The target is bacterial NADH dehydrogenase subunit E.

Target sequence: MVELCVCIGSSCHIKGSFGVIQAFKQHIEEKSLQDKINFKSSFCMKQCSNAGVAVSVDNVIHQVSPDKAGEFFTAQVMPKV

Starting nanobody, numbered sequentially along the chain: EVQLVESGGRLVRTGGSLRLSCAASGRTDSIYIMGWFRQAPGKEREVVAAILWSSGSTWHADFVKGRFTISRDNAKNTVYLQMNSLKPEDTAVYYCAAVSLTPSGILYIYWGQGTQVTVSS

Predicted structure:
């Protein structure tokens, strides 16, 4: 099961975490991945001040912008499903 | 559950202004974020603005910065989207959305029915 976590702390909110959350939820639903992905939130990953929203995939941290969230999901999450 | 009801969408001219409203009811104590998305025909739904429920901290997409402002009414569990300097490209169905959290960190997204905004030239 892939662990997918989105930072929802204040610093990531101002970088657009709601858009990232929506994009990930939509991809999970469209591809019927509810049994393959454990989608959760976190308030602080200590990386949220960088270029984007902090996202963890199996405890590896990435920076994701809301307009690239779909591309990120396809490139970094789907291979691990 | 959380119920969301949008209002305020209508036809306006280019350069005009419009205010959308979204009232939340039900289990509103679990709401963490509220915001607005929009979807134009044949396009993907895109985030427009968001507000953290507890602090009032806001975020706006680059394509609306300086023109749209999200706000809230603390007493009424209501968020607003003030839309100024409207362009034909802003024509879309606007959806109110809310994120709630369980104590274990599971996220739920709730959607309103949508309200149509049409900007004519």
């Amino acid at each position: 099961m892939v662990e997918l976590c989105v930072c929802i702390g204040s610093s990531c909110h101002i970088k657009g975490s709601f858009g990232v959350i929506q994009a990930f939820k939509q991809h999970i639903e469209e591809k019927s991945l509810q049994d393959k992905i454990n989608f959760k939130s976190s308030f602080c990953m200590k990386q949220c001040s960088n270029a984007g929203v902090a996202v963890s995939v199996d405890n590896v941290i990435h920076q994701v912008s809301p307009d690239k969230a779909g591309e990120f999901f396809t490139a970094q999450v789907m291979p691990k499903v | 559950e959380v119920q969301l009801v949008e209002s305020g969408g209508r036809l306006v001219r280019t350069g005009g202004s419009l205010r959308l409203s979204c009232a939340a009811s039900g289990r509103t104590d679990s709401i963490y974020i509220m915001g607005w998305f929009r979807q134009a025909p044949g396009k993907e739904r895109e985030v427009v603005a968001a507000i953290l429920w507890s602090s009032g901290s806001t975020w706006h997409a680059d394509f609306v910065k300086g023109r749209f402002t999200i706000s809230r009414d603390n007493a009424k569990n209501t968020v607003y989207l003030q839309m100024n300097s409207l362009k034909p490209e802003d024509t879309a169905v606007y959806y109110c959305a809310a994120v709630s959290l369980t104590p274990s960190g599971i996220l739920y997204i709730y959607w309103g029915q949508g309200t149509q905004v049409t900007v004519s030239s």

All structures and outcomes here come from computational predictions, not from measurements.

## Step 1: L52D

Q: What does L52D do in the binder's CDR2?

A: The predicted effect is strongly negative. Leu52 rests against the target's Ser10 and His13, whereas the aspartate variant has no reliably modelled complex. Burying a charge here is probably costly. The starting design remains the incumbent, the best so far.

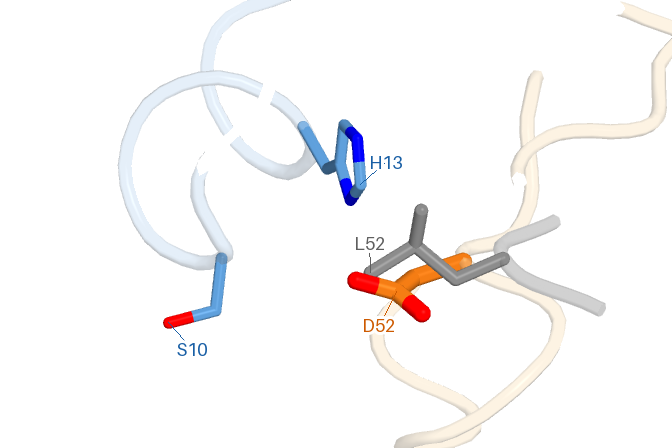
L52D, with the old side chain gray, the new one orange, and target Ser10 and His13 blue. Throughout, dashed lines are the polar contacts of just the one model drawn; the discussion ignores those that don't recur across predictions.

## Step 2: S104T

Q: How does S104T in CDR3 fare?

A: It is predicted to be harmless but brings no gain, so the incumbent stays. Ser104 only grazes the target's Lys40, and threonine makes no consistent contact.

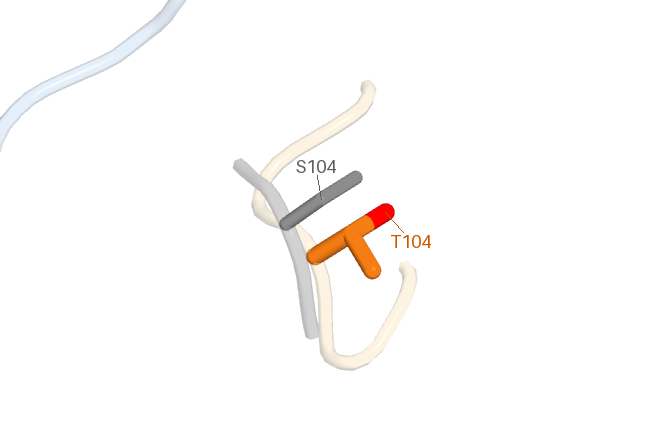
S104T, with no target residue near enough to draw.

## Step 3: S104R

Q: What about a long, charged side chain there, with S104R?

A: The predicted effect is neutral, and the mutation is dropped. Arginine also finds no lasting partner on the target, suggesting that this position contributes little.

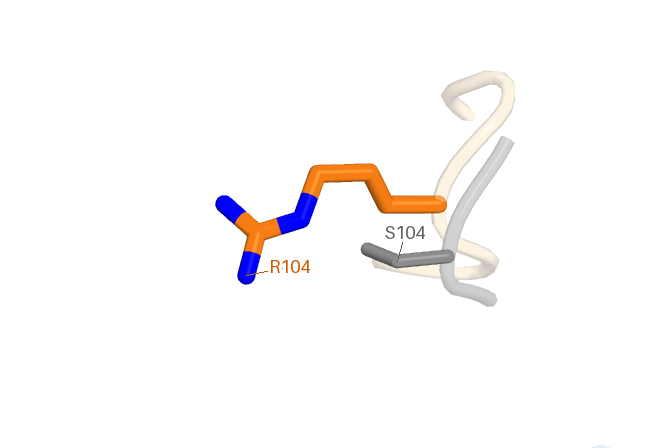
S104R, with no target residue within drawing range.

## Step 4: L107D

Q: What follows from L107D in CDR3?

A: It is predicted to impair binding and is discarded. Leu107 lies against target Ile21, Phe39 and Ser41, while its backbone hydrogen-bonds to Lys25. With aspartate, the binder cannot be placed confidently, probably because a carboxylate suits this largely nonpolar patch poorly.

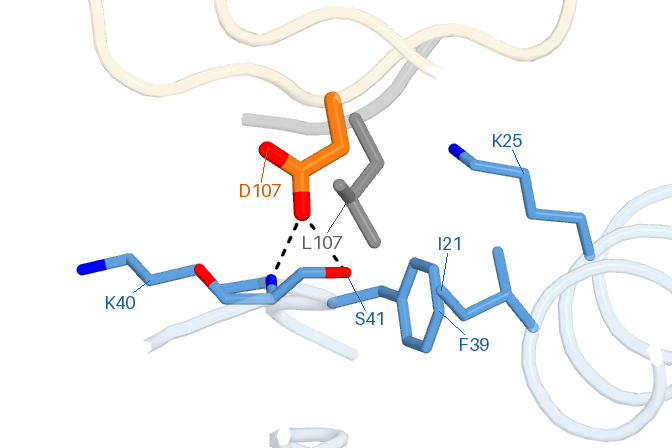
L107D among target Ile21, Lys25, Phe39, Lys40 and Ser41.

## Step 5: G105L

Q: How does the CDR3 mutation G105L compare?

A: It outperforms the incumbent in silico and replaces it. Leucine keeps glycine's backbone hydrogen bonds to target Ser41 and adds packing against Ser41 and Phe43. The gain likely comes from covering more surface while preserving the backbone pairing.

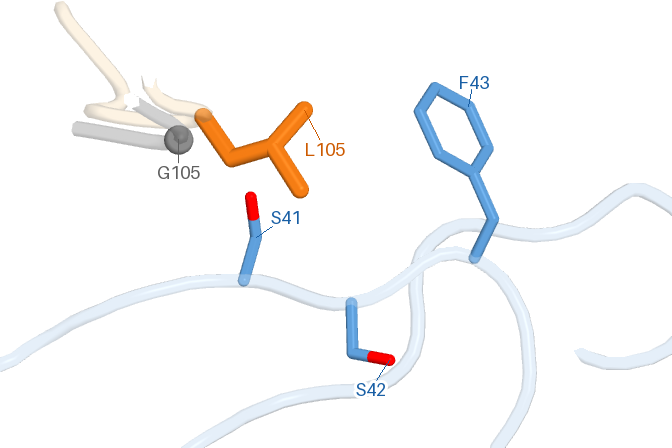
G105L beside target Ser41, Ser42 and Phe43.

## Step 6: G35L

Q: What does the same exchange do in CDR1, as G35L?

A: It is predicted to be very harmful and is not kept. Gly35 lightly touches the target's Phe18. With leucine, the binder sits differently, and residue 35 merely brushes target Ile14. The original arrangement seems to lack room for this side chain.

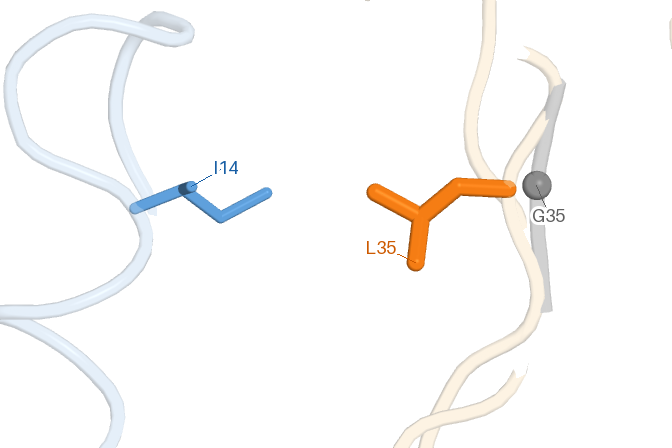
G35L near target Ile14, with the old binder laid onto the new pose.

## Step 7: Y32R

Q: What is the effect of Y32R in CDR1?

A: The variant underperforms in silico, so tyrosine stays. Tyr32 contacts target Ile8 and Phe43 and hydrogen-bonds to the Ile8 backbone, while arginine retains only Phe43. The binder's Leu105 also loses its Phe43 contact and a hydrogen bond to Ser41. New contacts from binder Ile33, Ala50 and Leu107 apparently fail to compensate.

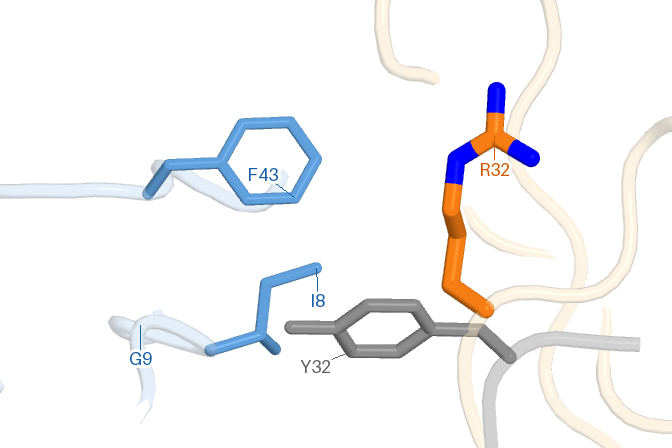
Y32R with target Ile8, Gly9 and Phe43.

## Step 8: L52P and L105G

Q: What happens when L52P in CDR2 accompanies L105G in CDR3?

A: The predicted effect is negative, and neither is kept. Pro52 still touches target His13 but loses the Ser10 contact and the backbone hydrogen bond to His13 that Leu52 makes in the incumbent. Gly105 gives up packing against target Ser41 and Phe43. Undoing step 5 probably contributes, while proline's share is unknown.

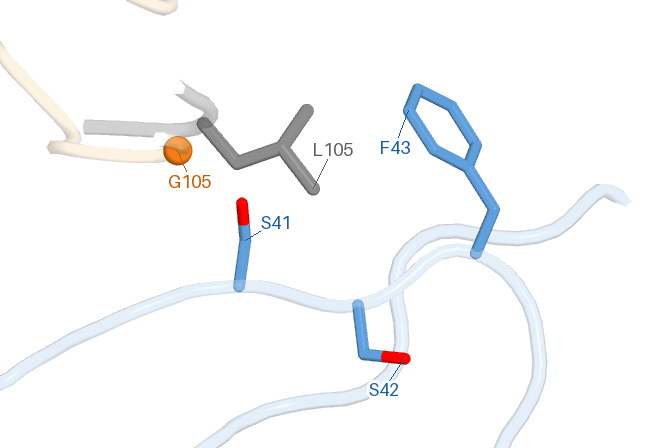
L105G next to target Ser41, Ser42 and Phe43.

## Step 9: A97W and A98F

Q: How do A97W and A98F fare together at the start of CDR3?

A: They are predicted to impair binding severely and are dropped. Ala97 sits against target Phe18, which Ala98 only skims. The variant yields no dependable complex. Crowding is plausible, though neither aromatic residue can be blamed individually.

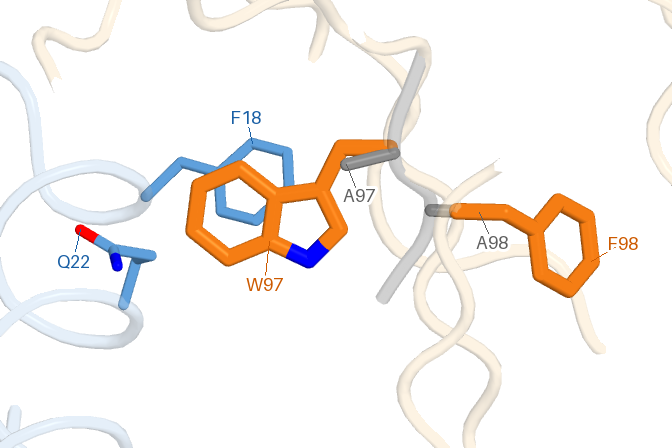
A97W and A98F laid onto the earlier design's pose, near target Phe18 and Gln22.

## Step 10: M34V and S57L

Q: What comes of pairing M34V in CDR1 with S57L in CDR2?

A: The pair is predicted to be helpful, and both enter the incumbent. Residue 34 hardly reaches target Phe18 in either form. Leu57 keeps serine's backbone hydrogen bond to target His13 and adds packing against Ser10, His13 and Ile14, although binder Leu52 loses its hydrogen bond to His13. The added packing may explain the gain, but neither mutation is tested alone.

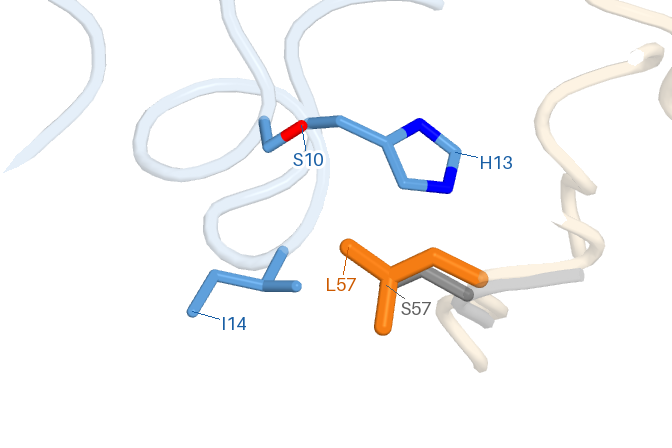
S57L with target Ser10, His13 and Ile14.

## Step 11: G35V

Q: How does valine do in CDR1, with G35V?

A: It underperforms by a wide margin in silico, so glycine stays. Gly35 lies at the edge of target Phe18, and the valine variant has no convincing placement. Together with G35L, this suggests that the aromatic ring needs the space glycine leaves.

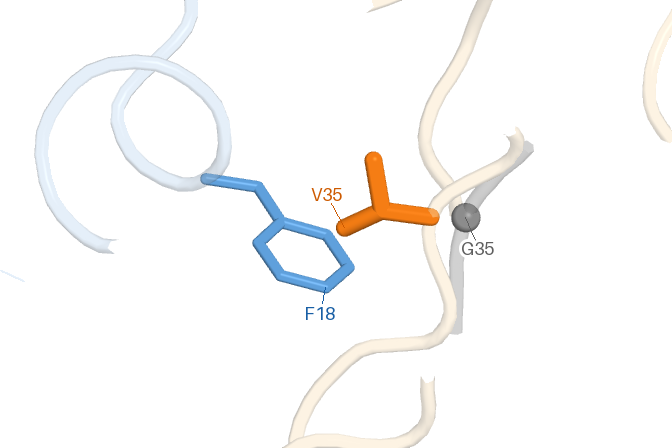
G35V laid onto the earlier design's pose, beside target Phe18.

## Step 12: T58E

Q: What does T58E change in CDR2?

A: Predicted binding is about the same, and the incumbent stands. Threonine and glutamate both make only glancing contact with target His13 and Ile14. The side chain probably points toward solvent, where charge is tolerated.

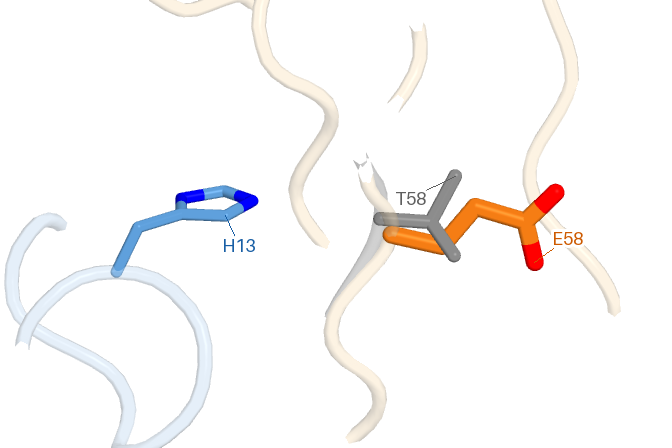
T58E near target His13.

## Step 13: V99Y

Q: Where does V99Y in CDR3 leave the design?

A: It is predicted to be highly harmful and is set aside. Val99 presses against target Phe18, but with tyrosine no trustworthy complex emerges. The rigid ring may be too large, or its hydroxyl awkward to bury.

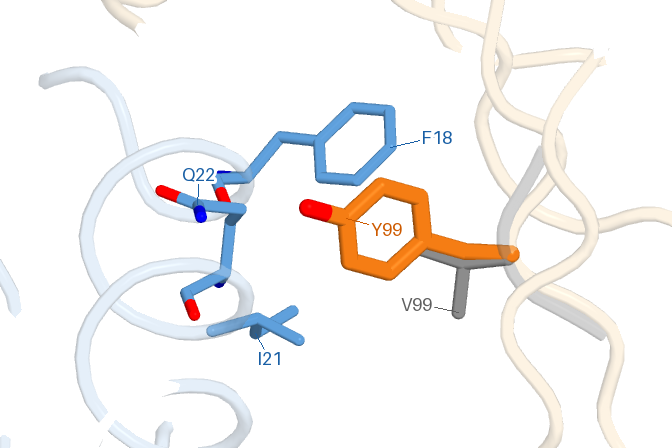
V99Y laid onto the earlier design's pose, with target Phe18, Ile21 and Gln22.

## Step 14: I109D

Q: What about I109D, further along CDR3?

A: The predicted effect is sharply negative, so isoleucine remains. Ile109 spans Phe18, Ile21, Gln22 and Lys25 on a target helix, and the aspartate variant cannot be positioned reliably. Any attraction to Lys25 is presumably outweighed by lost hydrophobic packing.

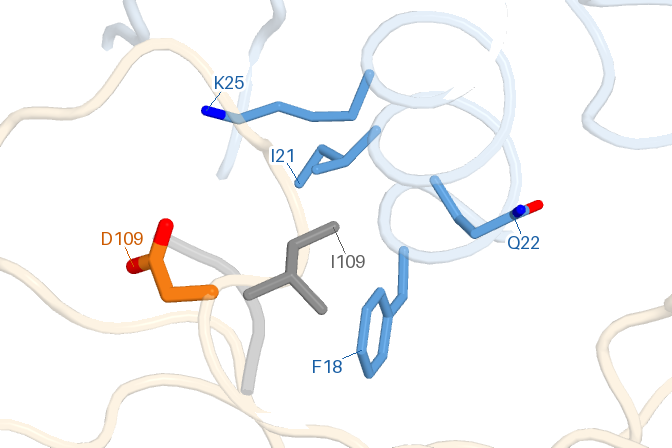
I109D laid onto the earlier design's pose, with target Phe18, Ile21, Gln22 and Lys25.

## Step 15: Y32L and L52I

Q: What results from combining Y32L in CDR1 with L52I in CDR2?

A: The pair greatly underperforms in silico and is discarded. Leu32 still meets target Ile8 but lacks tyrosine's hydrogen bond and its contact with Phe43. Residue 52 touches target His13 either way. Losing tyrosine is a plausible cause, consistent with step 7, but isoleucine's different branching could also matter.

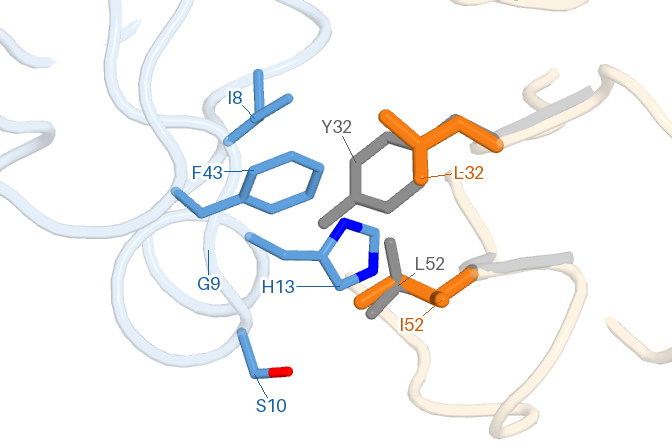
Y32L and L52I with target Ile8, Gly9, Ser10, His13 and Phe43.

## Step 16: V99L

Q: How does leucine do in CDR3, with V99L?

A: It is predicted to improve binding and joins the incumbent. Leu99 keeps valine's contact with target Phe18 and also reaches Ile21, although binder Leu57 loses touch with target Ser10. Leucine, flexible and nonpolar, seems to fill space that valine leaves open and tyrosine fits poorly.

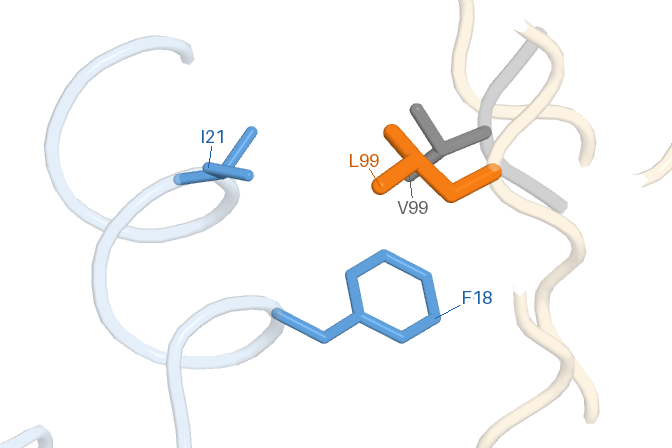
V99L beside target Phe18 and Ile21.

## The resulting design

The best design overall carries M34V, S57L, V99L and G105L. It far outperforms the start in silico, and its interface is modelled with confidence.

Final sequence: EVQLVESGGRLVRTGGSLRLSCAASGRTDSIYIVGWFRQAPGKEREVVAAILWSSGLTWHADFVKGRFTISRDNAKNTVYLQMNSLKPEDTAVYYCAALSLTPSLILYIYWGQGTQVTVSS

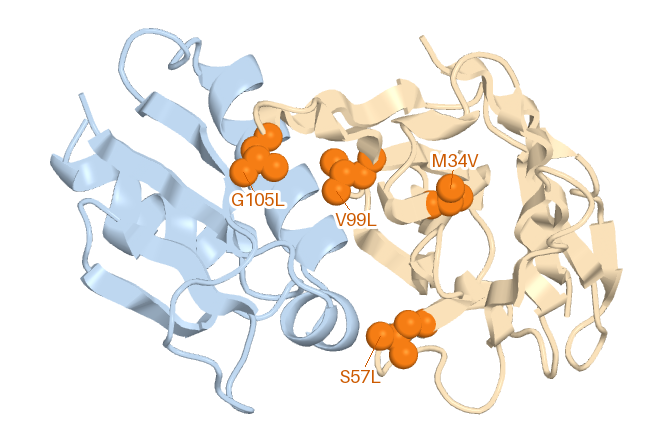
The final complex, with the target pale blue, the binder pale orange, and side chains that differ from the start as orange spheres.

## What this target wants

The predictions favor a closely fitted hydrophobic pocket around the target's Phe18, lined by binder Ile33, Phe37, Ala50, Ala97, Leu99 and Ile109. Size appears to matter here: glycine is preferred at 35, the alanines at 97 and 98 over an aromatic pair, and leucine at 99 over valine or tyrosine.

Around that pocket, they favor tyrosine at binder position 32, which both hydrogen-bonds to target Ile8 and contacts Phe43. Leucine suits 105, against target Phe43, and 107, against target Ile21 and Phe39. Binder Leu57, favored together with Val34, joins Leu52 and Trp59 around target His13. At both 57 and 105, leucine adds packing where the backbone already forms a hydrogen bond.

The predictions argue against aspartate at binder positions 52, 107 and 109, against replacing Tyr32, and against crowding the pocket. Positions 104 and 58 tolerate the polar and charged residues tried, with no predicted gain.